# Fitting an antibody Fv to a Chromobacterium lysozyme inhibitor domain

This site posed a problem of mixed chemistry. Arginines and a lysine lay among glutamines, aromatic rings and aliphatic side chains, spread over strands and loops. A binder had to cover the greasy parts without leaving polar groups buried and unpaired. The target was a C-type lysozyme inhibitor domain-containing protein from Chromobacterium. Every structure and outcome here was computed, and none was measured in an assay.

Target sequence: MKAWKPALLGAALLGTAMAAVAEPVGEVMHTIKYRCNGSKMVVVEYPKPEQDSSAAIRLNWNNHHYRLTPAKVAQGERYVSQQLIWSLRDEQARLTTRGGRVLAQDCREMQLPASGS

Starting Fv: VH: DVQLQESGPSLVKPSQTLSLTCSVTGDSISNDFWSWIRKFPGNRLEYMGYVLNPTNADYNPSLKSRISITRDTSKNQYYLDLNSVTTEDTATYYCANDGGDYWGQGTLVTVSA VL: DIVLTQSPATLSVTPGNSVSLSCRASQSVGKYLHWYQQKSHESPRLLIKFASQSLSGIPSRFSGSGSGTDFTLSINSVETEDFGMYFCQQLYTELTTFGGGTKLEIK

In silico complex, binder last:
Amino acid sequence: MKAWKPALLGAALLGTAMAAVAEPVGEVMHTIKYRCNGSKMVVVEYPKPEQDSSAAIRLNWNNHHYRLTPAKVAQGERYVSQQLIWSLRDEQARLTTRGGRVLAQDCREMQLPASGS
Amino acid sequence: DVQLQESGPSLVKPSQTLSLTCSVTGDSISNDFWSWIRKFPGNRLEYMGYVLNPTNADYNPSLKSRISITRDTSKNQYYLDLNSVTTEDTATYYCANDGGDYWGQGTLVTVSA
Amino acid sequence: DIVLTQSPATLSVTPGNSVSLSCRASQSVGKYLHWYQQKSHESPRLLIKFASQSLSGIPSRFSGSGSGTDFTLSINSVETEDFGMYFCQQLYTELTTFGGGTKLEIK
């Protein structure tokens, strides 16, 4: 069985070759539910800390799933798609369109019922 | 270059349904939220609502009982249906993307007996 | 609904002079406010995003400032092509709203 990462010894940078389709990473995700102002809900699946931190998240809003990728930001965290921006700062989150319209705000992680400990 | 163009009737009778089409070129309508906005005589702008996909559309509460905004990705078009119009619905109707970067030229619709 | 009040309703100016247009929100909208220009028989054109962010292709004489409830669009050295209507739009709520507009006209 060959390793997933073949040795690319001496590979030239002359890549006009088609990029190989990467295999999906077998993801280990954790789900966070957010309660937002106006009784709105956003549910987000994040990669666990053991995963590549550059991996996409899955965001469920209005019964539709969206794939968002990390974006660089000076403070907090930001995830983007062609349609949506999910921003987190100071223990609050916000969902906006790319045009800046606020769809859900003051989103805070819901505390799950005590799981027993 | 993204372009939007409204089409539909310029005259509608009271109690009928106003139906408009927005044709989009230069981008896929799957890639954004798409809106209808109208401008009344006297320069008042009113946001009417948006569509993103079949399960994600929302409307101005003042219109919610009589408005529908839908899309057809195969034609790259989205639509406004406004039921039970009155003369107070006389306005210039615009289609636009959510961010306001792209607008159609606008179409004047007059509601008159 | 968040009401945006624009003042003055009409502003007469001689080309070459500078002006400021006001937009006031009935409650805080943070920086979630856009400015548009609309000339006669044209559709609106986006000038400024998020209160103060400039846009490619918009002349640098246009600038925006403010946050919360008080916002200003400034036009330095008004040119004849600048006459027309100016609208603010808040995007802080899902029901986005527009101001009543300011007409900029030649003095």

The prefixes H: and L: mark the binder's heavy and light chains, and unprefixed residues belong to the target. Numbering runs sequentially along each chain, without an antibody scheme.

In the starting model, the heavy chain lay against Trp61, Tyr66, Gln83 and Thr97, with H:Asp98 forming a salt bridge to Arg101. The light chain followed the Gly99 to Gln105 stretch and reached Lys40 and Arg94. Each step was made on, and compared with, the best design so far, called the working design.

## 1. H:Tyr50

Valine in place of H:Tyr50 made no predicted difference to complex formation. The CDR-H2 tyrosine had rested against Arg101, which valine hardly reached. H:Asp58 picked up a salt bridge to that arginine and H:Leu52 shifted toward Trp61, perhaps compensating. Tyrosine stayed.

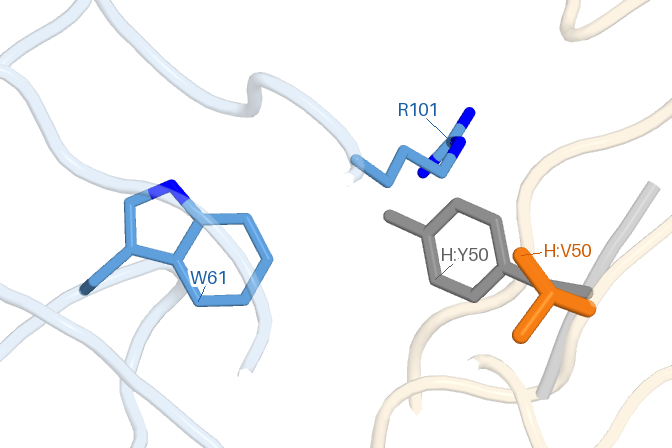
Valine in place of H:Tyr50 near Trp61 and Arg101, with the old side chain gray, the new one orange and target residues blue. Only one of the repeated predictions is pictured each time, with dashes for its possible hydrogen bonds; the text counts only contacts that most of the models share.

## 2. H:Ser30

Applied to this binder, threonine in place of H:Ser30 was predicted to be neutral. This CDR-H1 position hydrogen-bonded to Gln83 through its backbone, which either residue could supply. Serine was retained.

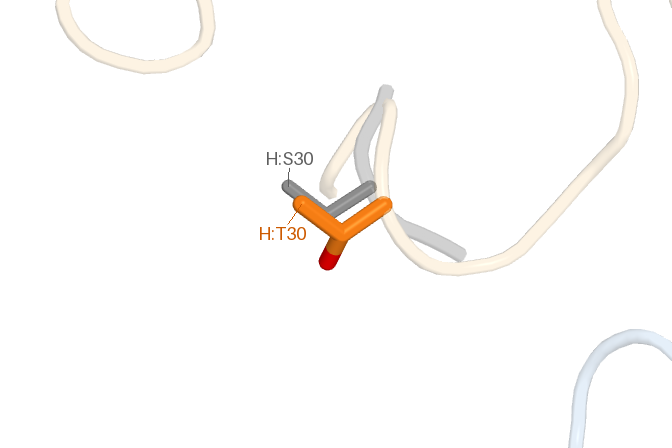
Threonine in place of H:Ser30, with no target residue close enough to be drawn.

## 3. H:Asn31

Modeling suggested that, with tyrosine in place of H:Asn31, the binder kept about the same affinity. The ring leaned on Gln82 as asparagine had, while H:Asn53 and H:Asn56 lost their hydrogen bonds to Tyr66. Extra bulk apparently bought nothing, and the swap was dropped.

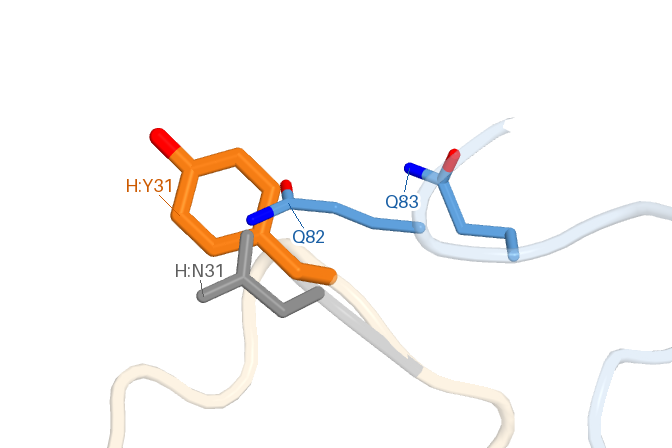
Tyrosine in place of H:Asn31, beside Gln82 and Gln83.

## 4. H:Phe33

There was reason to expect that valine in place of H:Phe33 made binding stronger. The CDR-H1 ring had contacted Trp61, Gln83, Leu84 and Thr97, whereas valine kept only Thr97. However, the backbones of H:Asp32 and H:Leu52 now hydrogen-bonded to Gln83, and H:Tyr47 reached Arg101. Removing the ring probably let the loops settle closer. This became the working design.

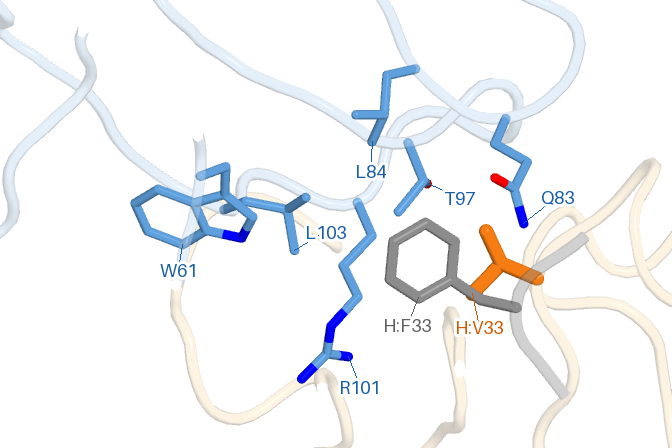
Valine in place of H:Phe33, among Trp61, Gln83, Leu84 and Thr97.

## 5. H:Asn56

With aspartate in place of H:Asn56, the binder was predicted to hold about as tightly as before. This CDR-H2 position kept its hydrogen bond to Asn62 and packed against it, but lost the bond to Tyr66. With no salt bridge formed, the charge seemed to add little. Asparagine stayed.

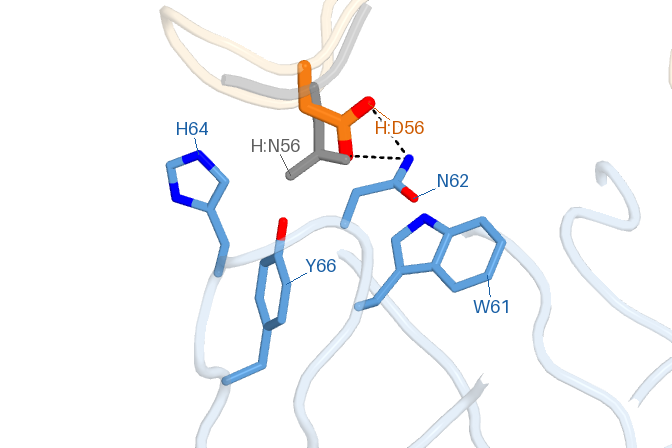
Aspartate in place of H:Asn56, near Asn62, His64 and Tyr66.

## 6. H:Asp32

Lysine in place of H:Asp32 brought a predicted loss in complex formation. In the working design, this CDR-H1 aspartate formed a salt bridge with Arg98 and a backbone hydrogen bond to Gln83. Lysine gave these up and merely lay against Gln82. A positive charge near Arg98 was probably unwelcome, and the swap was rejected.

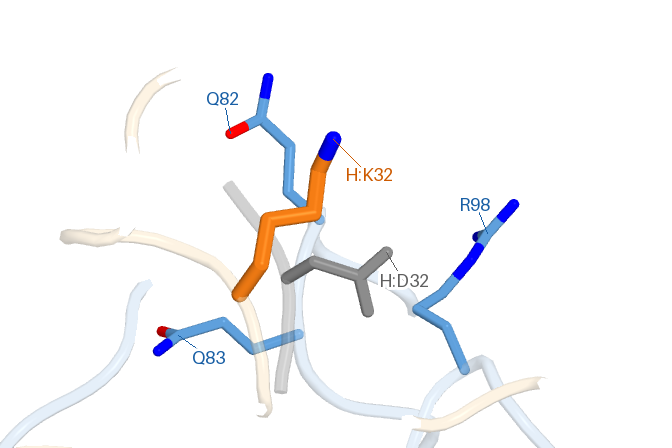
Lysine in place of H:Asp32, near Gln82, Gln83 and Arg98.

## 7. L:Tyr92 and L:Glu94

Applied together, glutamine in place of L:Tyr92 and valine in place of L:Glu94 were predicted to be neutral. In CDR-L3, glutamine preserved the hydrogen bond to Gln105 without the ring's packing. Valine lost the Lys40 salt bridge, kept the backbone bond to Arg101 and touched Leu103. Gains and losses may have canceled, and neither swap was kept.

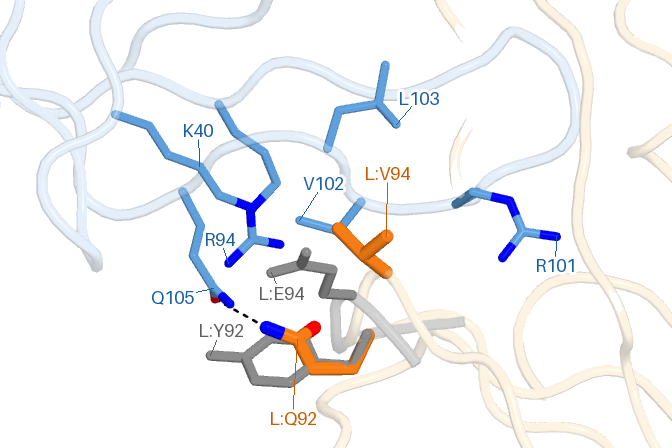
Glutamine in place of L:Tyr92 and valine in place of L:Glu94, with Lys40, Arg101, Leu103 and Gln105.

## 8. H:Val33 and H:Asn53

Modeling suggested that, with glutamate in place of H:Val33 and serine in place of H:Asn53, the binder lost affinity. Glutamate pressed against Gln83 and Thr97 without finding a salt bridge. Serine fell short of His64 and Tyr66, which asparagine had respectively packed against and hydrogen-bonded to. The unpaired charge or the shortened reach could have been responsible, and the pair was discarded.

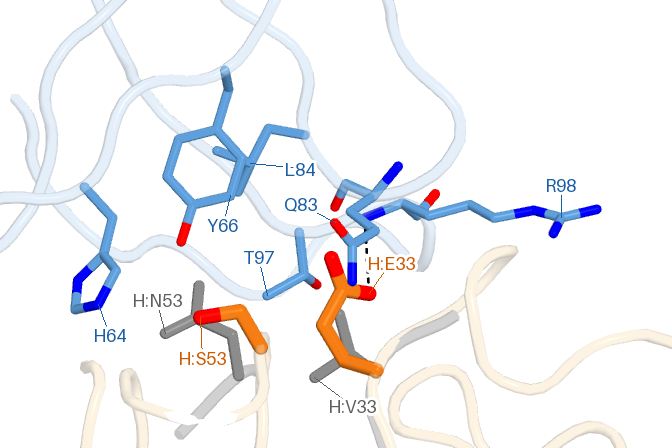
Glutamate in place of H:Val33 and serine in place of H:Asn53, near His64, Tyr66, Gln83 and Thr97.

## 9. H:Leu52

There was reason to expect that tryptophan in place of H:Leu52 made binding weaker. Leucine had fitted against Tyr66, Gln83 and Leu84. The indole spread across Trp61, Leu84, Thr97 and Leu103 and hydrogen-bonded to Tyr66, but the backbone bonds to Gln83 from this position and H:Asp32 disappeared. As with phenylalanine at H:33, a large ring may have propped the loops away. Leucine stayed.

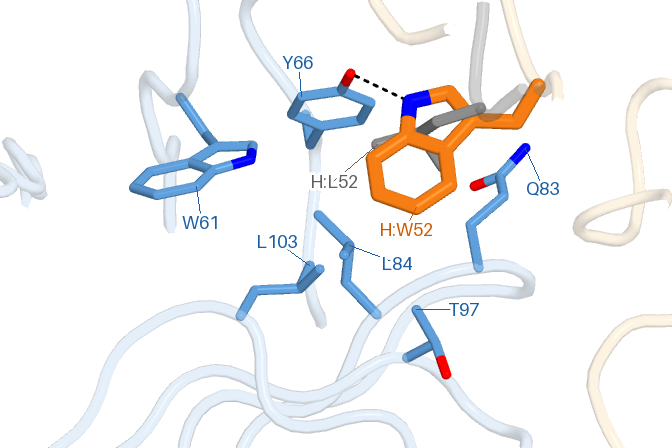
Tryptophan in place of H:Leu52, among Trp61, Tyr66, Gln83, Leu84, Thr97 and Leu103.

## 10. H:Tyr50

With valine in place of H:Tyr50, now alongside H:Val33, the binder was predicted to hold far more loosely. Tyrosine had covered Arg101 and Leu103, and the variant could not be placed reliably, so its contacts were unknown. The same swap had been neutral in step 1. Possibly, with H:Phe33 gone, a second small nonpolar residue left too little to engage the target. Tyrosine remained.

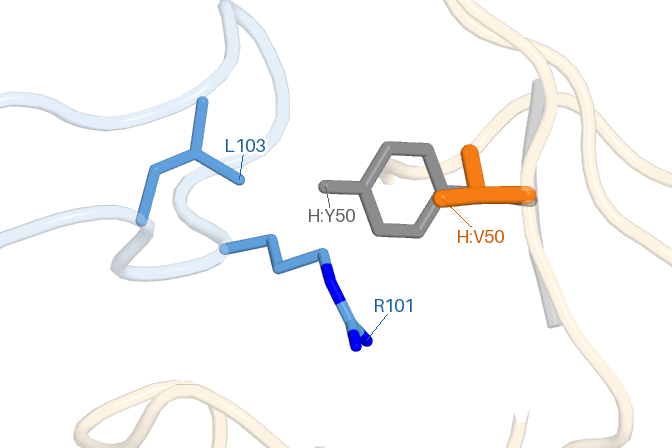
Valine in place of H:Tyr50, laid onto the earlier design's pose beside Arg101 and Leu103.

## 11. H:Asn53 and L:Thr96

Glutamine in place of H:Asn53, together with asparagine in place of L:Thr96, had no clear consequence for predicted binding. H:Gln53 used its backbone to bond with Tyr66 and Gln83, and L:Asn96 hydrogen-bonded to Arg101, which threonine had only grazed. Meanwhile H:Asp32 and H:Leu52 released Gln83. The bonds seemed redistributed more than improved, and neither swap was adopted.

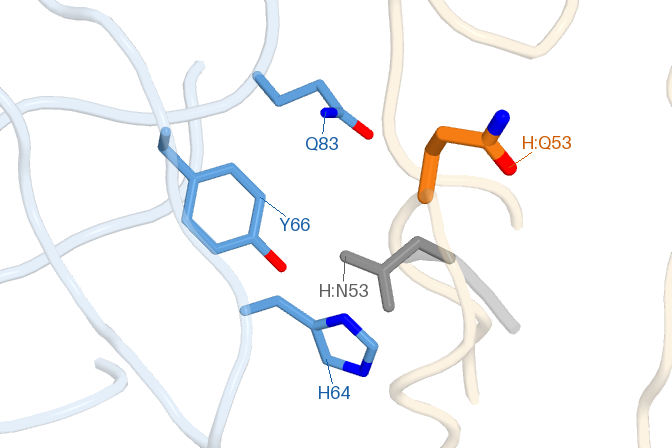
Glutamine in place of H:Asn53, near His64, Tyr66 and Gln83.

## 12. H:Asp32

Applied to this binder, proline in place of H:Asp32 was predicted to be severely detrimental. No trustworthy arrangement of the complex emerged. Like lysine, proline removed the carboxylate that had paired with Arg98. It also lacks an amide hydrogen and restricts the backbone, so it may have distorted CDR-H1 beside Gln83. Aspartate stayed.

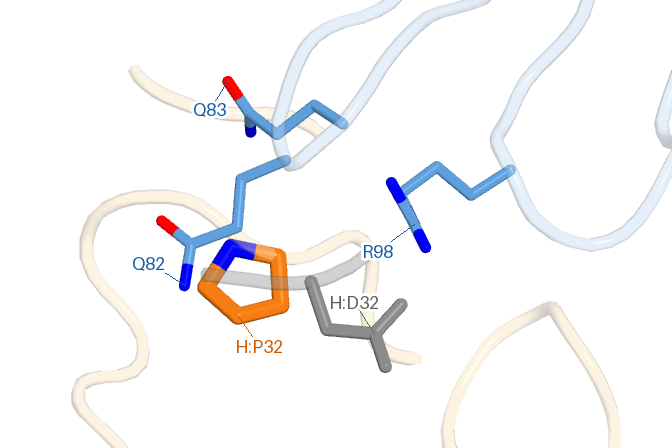
Proline in place of H:Asp32, near Gln82, Gln83 and Arg98.

## 13. L:Thr96

Modeling suggested that, with valine in place of L:Thr96, the binder retained its affinity. Replacing the hydroxyl with a methyl turned a glancing contact with Arg101 into packing, but H:Tyr47 lost its own contact there. The position appeared tolerant, and threonine was kept.

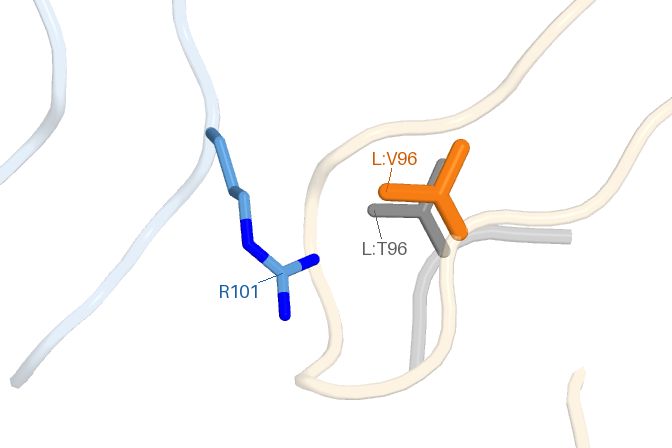
Valine in place of L:Thr96, beside Arg101.

## 14. H:Thr55 and L:Tyr92

There was reason to expect that glycine in place of H:Thr55, with asparagine in place of L:Tyr92, made binding stronger. L:Asn92 exchanged tyrosine's Gln105 contacts for a hydrogen bond to Arg94. Glycine, like threonine, only brushed His64, but its flexibility may have helped reseat CDR-H2. H:Pro54 now met His64 and Tyr66, and the backbone of H:Asn53 took over Gln83 from H:Asp32 and H:Leu52.

A similar rearrangement had brought no gain in step 11, so it was an incomplete explanation. Neither swap could be credited alone, and both entered the working design.

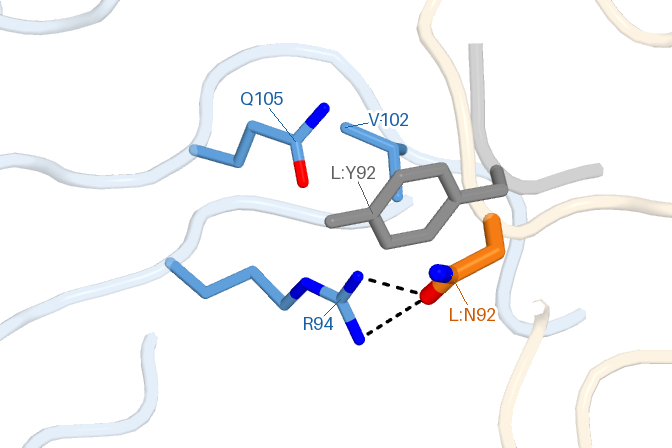
Asparagine in place of L:Tyr92, near Arg94, Val102 and Gln105.

## 15. L:Tyr32

With glycine in place of L:Tyr32, the binder was predicted to hold much like the working design. The CDR-L1 tyrosine had packed against Arg94 and hydrogen-bonded to it, whereas glycine made no lasting contact. The contacts did not explain why this cost so little. Tyrosine was retained.

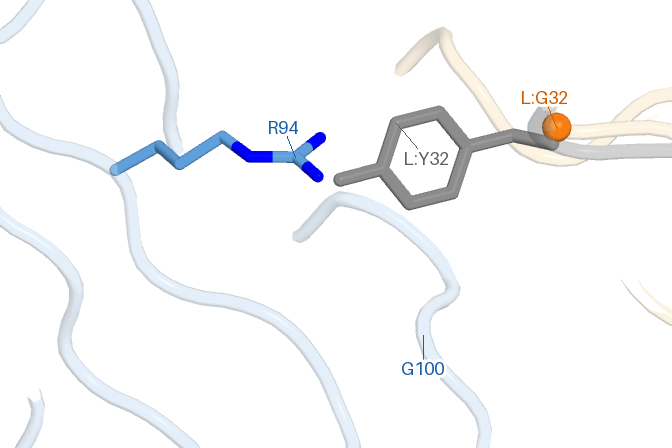
Glycine in place of L:Tyr32, near Arg94 and Gly100.

## 16. H:Tyr50

Aspartate in place of H:Tyr50 brought a predicted gain in complex formation. Packing against Arg101 and Leu103 gave way to a salt bridge with Arg101. H:Tyr47 let go of that arginine, while the backbone of H:Ser30 regained Gln83. Valine had removed the ring without offering a charge, so the carboxylate probably mattered more than the smaller size. The swap joined the working design.

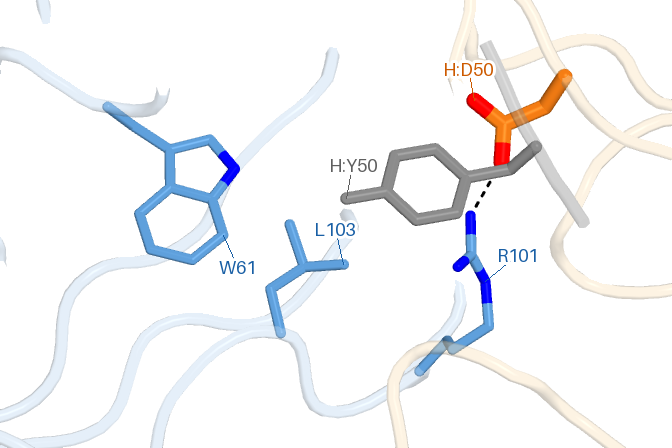
Aspartate in place of H:Tyr50, with Trp61, Arg101 and Leu103.

## 17. L:Glu94

Applied to this binder, serine in place of L:Glu94 was predicted to be neutral. The Lys40 salt bridge vanished, but the backbone bonds to Arg101 and Val102 and the packing against Leu103 survived, and H:Asp58 paired with Arg101. Consistent with step 7, this position seemed to act mainly through its backbone. Glutamate stayed.

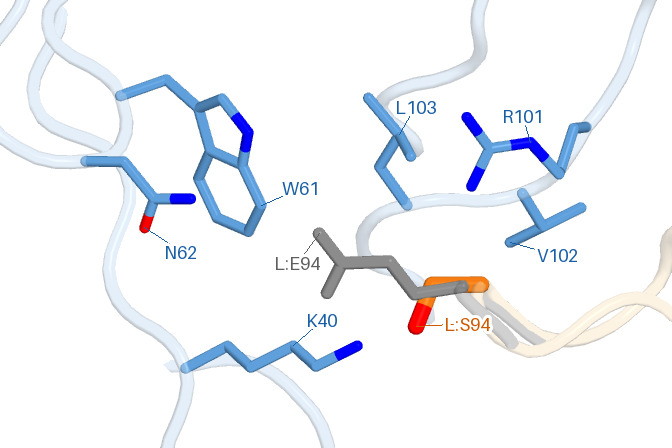
Serine in place of L:Glu94, near Lys40, Arg101, Val102 and Leu103.

## The resulting Fv

The best design overall came from step 16 and carried the swaps to H:Val33, H:Asp50, H:Gly55 and L:Asn92. It was predicted to bind far better than the start, although the modeled interface was only moderately confident. In that model, L:Asn92 bonded to Gln105 through its backbone, and L:Tyr32 held Arg94.

Final Fv: VH: DVQLQESGPSLVKPSQTLSLTCSVTGDSISNDVWSWIRKFPGNRLEYMGDVLNPGNADYNPSLKSRISITRDTSKNQYYLDLNSVTTEDTATYYCANDGGDYWGQGTLVTVSA VL: DIVLTQSPATLSVTPGNSVSLSCRASQSVGKYLHWYQQKSHESPRLLIKFASQSLSGIPSRFSGSGSGTDFTLSINSVETEDFGMYFCQQLNTELTTFGGGTKLEIK

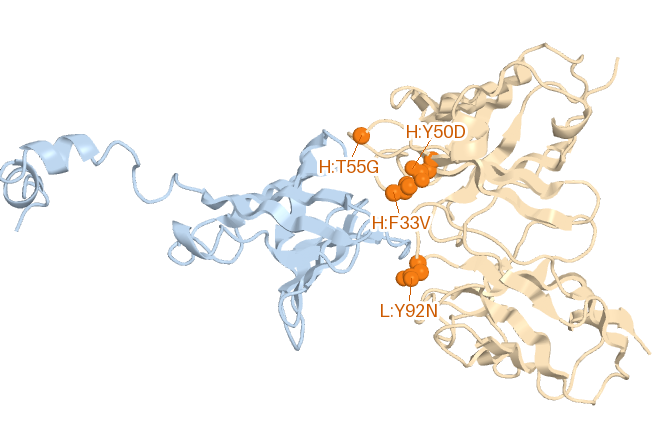
The whole final complex, with the target pale blue, the binder pale orange and side chains that differ from the start as orange spheres.

## What this target wanted from a binder

The predictions favored acidic partners for Arg101, supplied by H:Asp50 and by H:Asp98, which was never varied. Around Gln83, Leu84 and Thr97, they favored modest nonpolar side chains, H:Val33 and H:Leu52, probably because these let the heavy-chain backbone reach Gln83. H:Gly55 and the small polar L:Asn92 were favored as a pair.

L:Leu91 and L:Glu94 held the Arg101 and Val102 loop largely through backbone hydrogen bonds. The Lys40 salt bridge and the L:Tyr32 ring appeared dispensable, and H:30, H:31, H:56 and L:96 tolerated the substitutions tried.

The predictions argued against large aromatics at H:33 or H:52, valine at H:50 once H:33 was small, and glutamate at H:33 combined with serine at H:53. They also favored aspartate over lysine or proline at H:32, although its Arg98 salt bridge was not seen in the final model.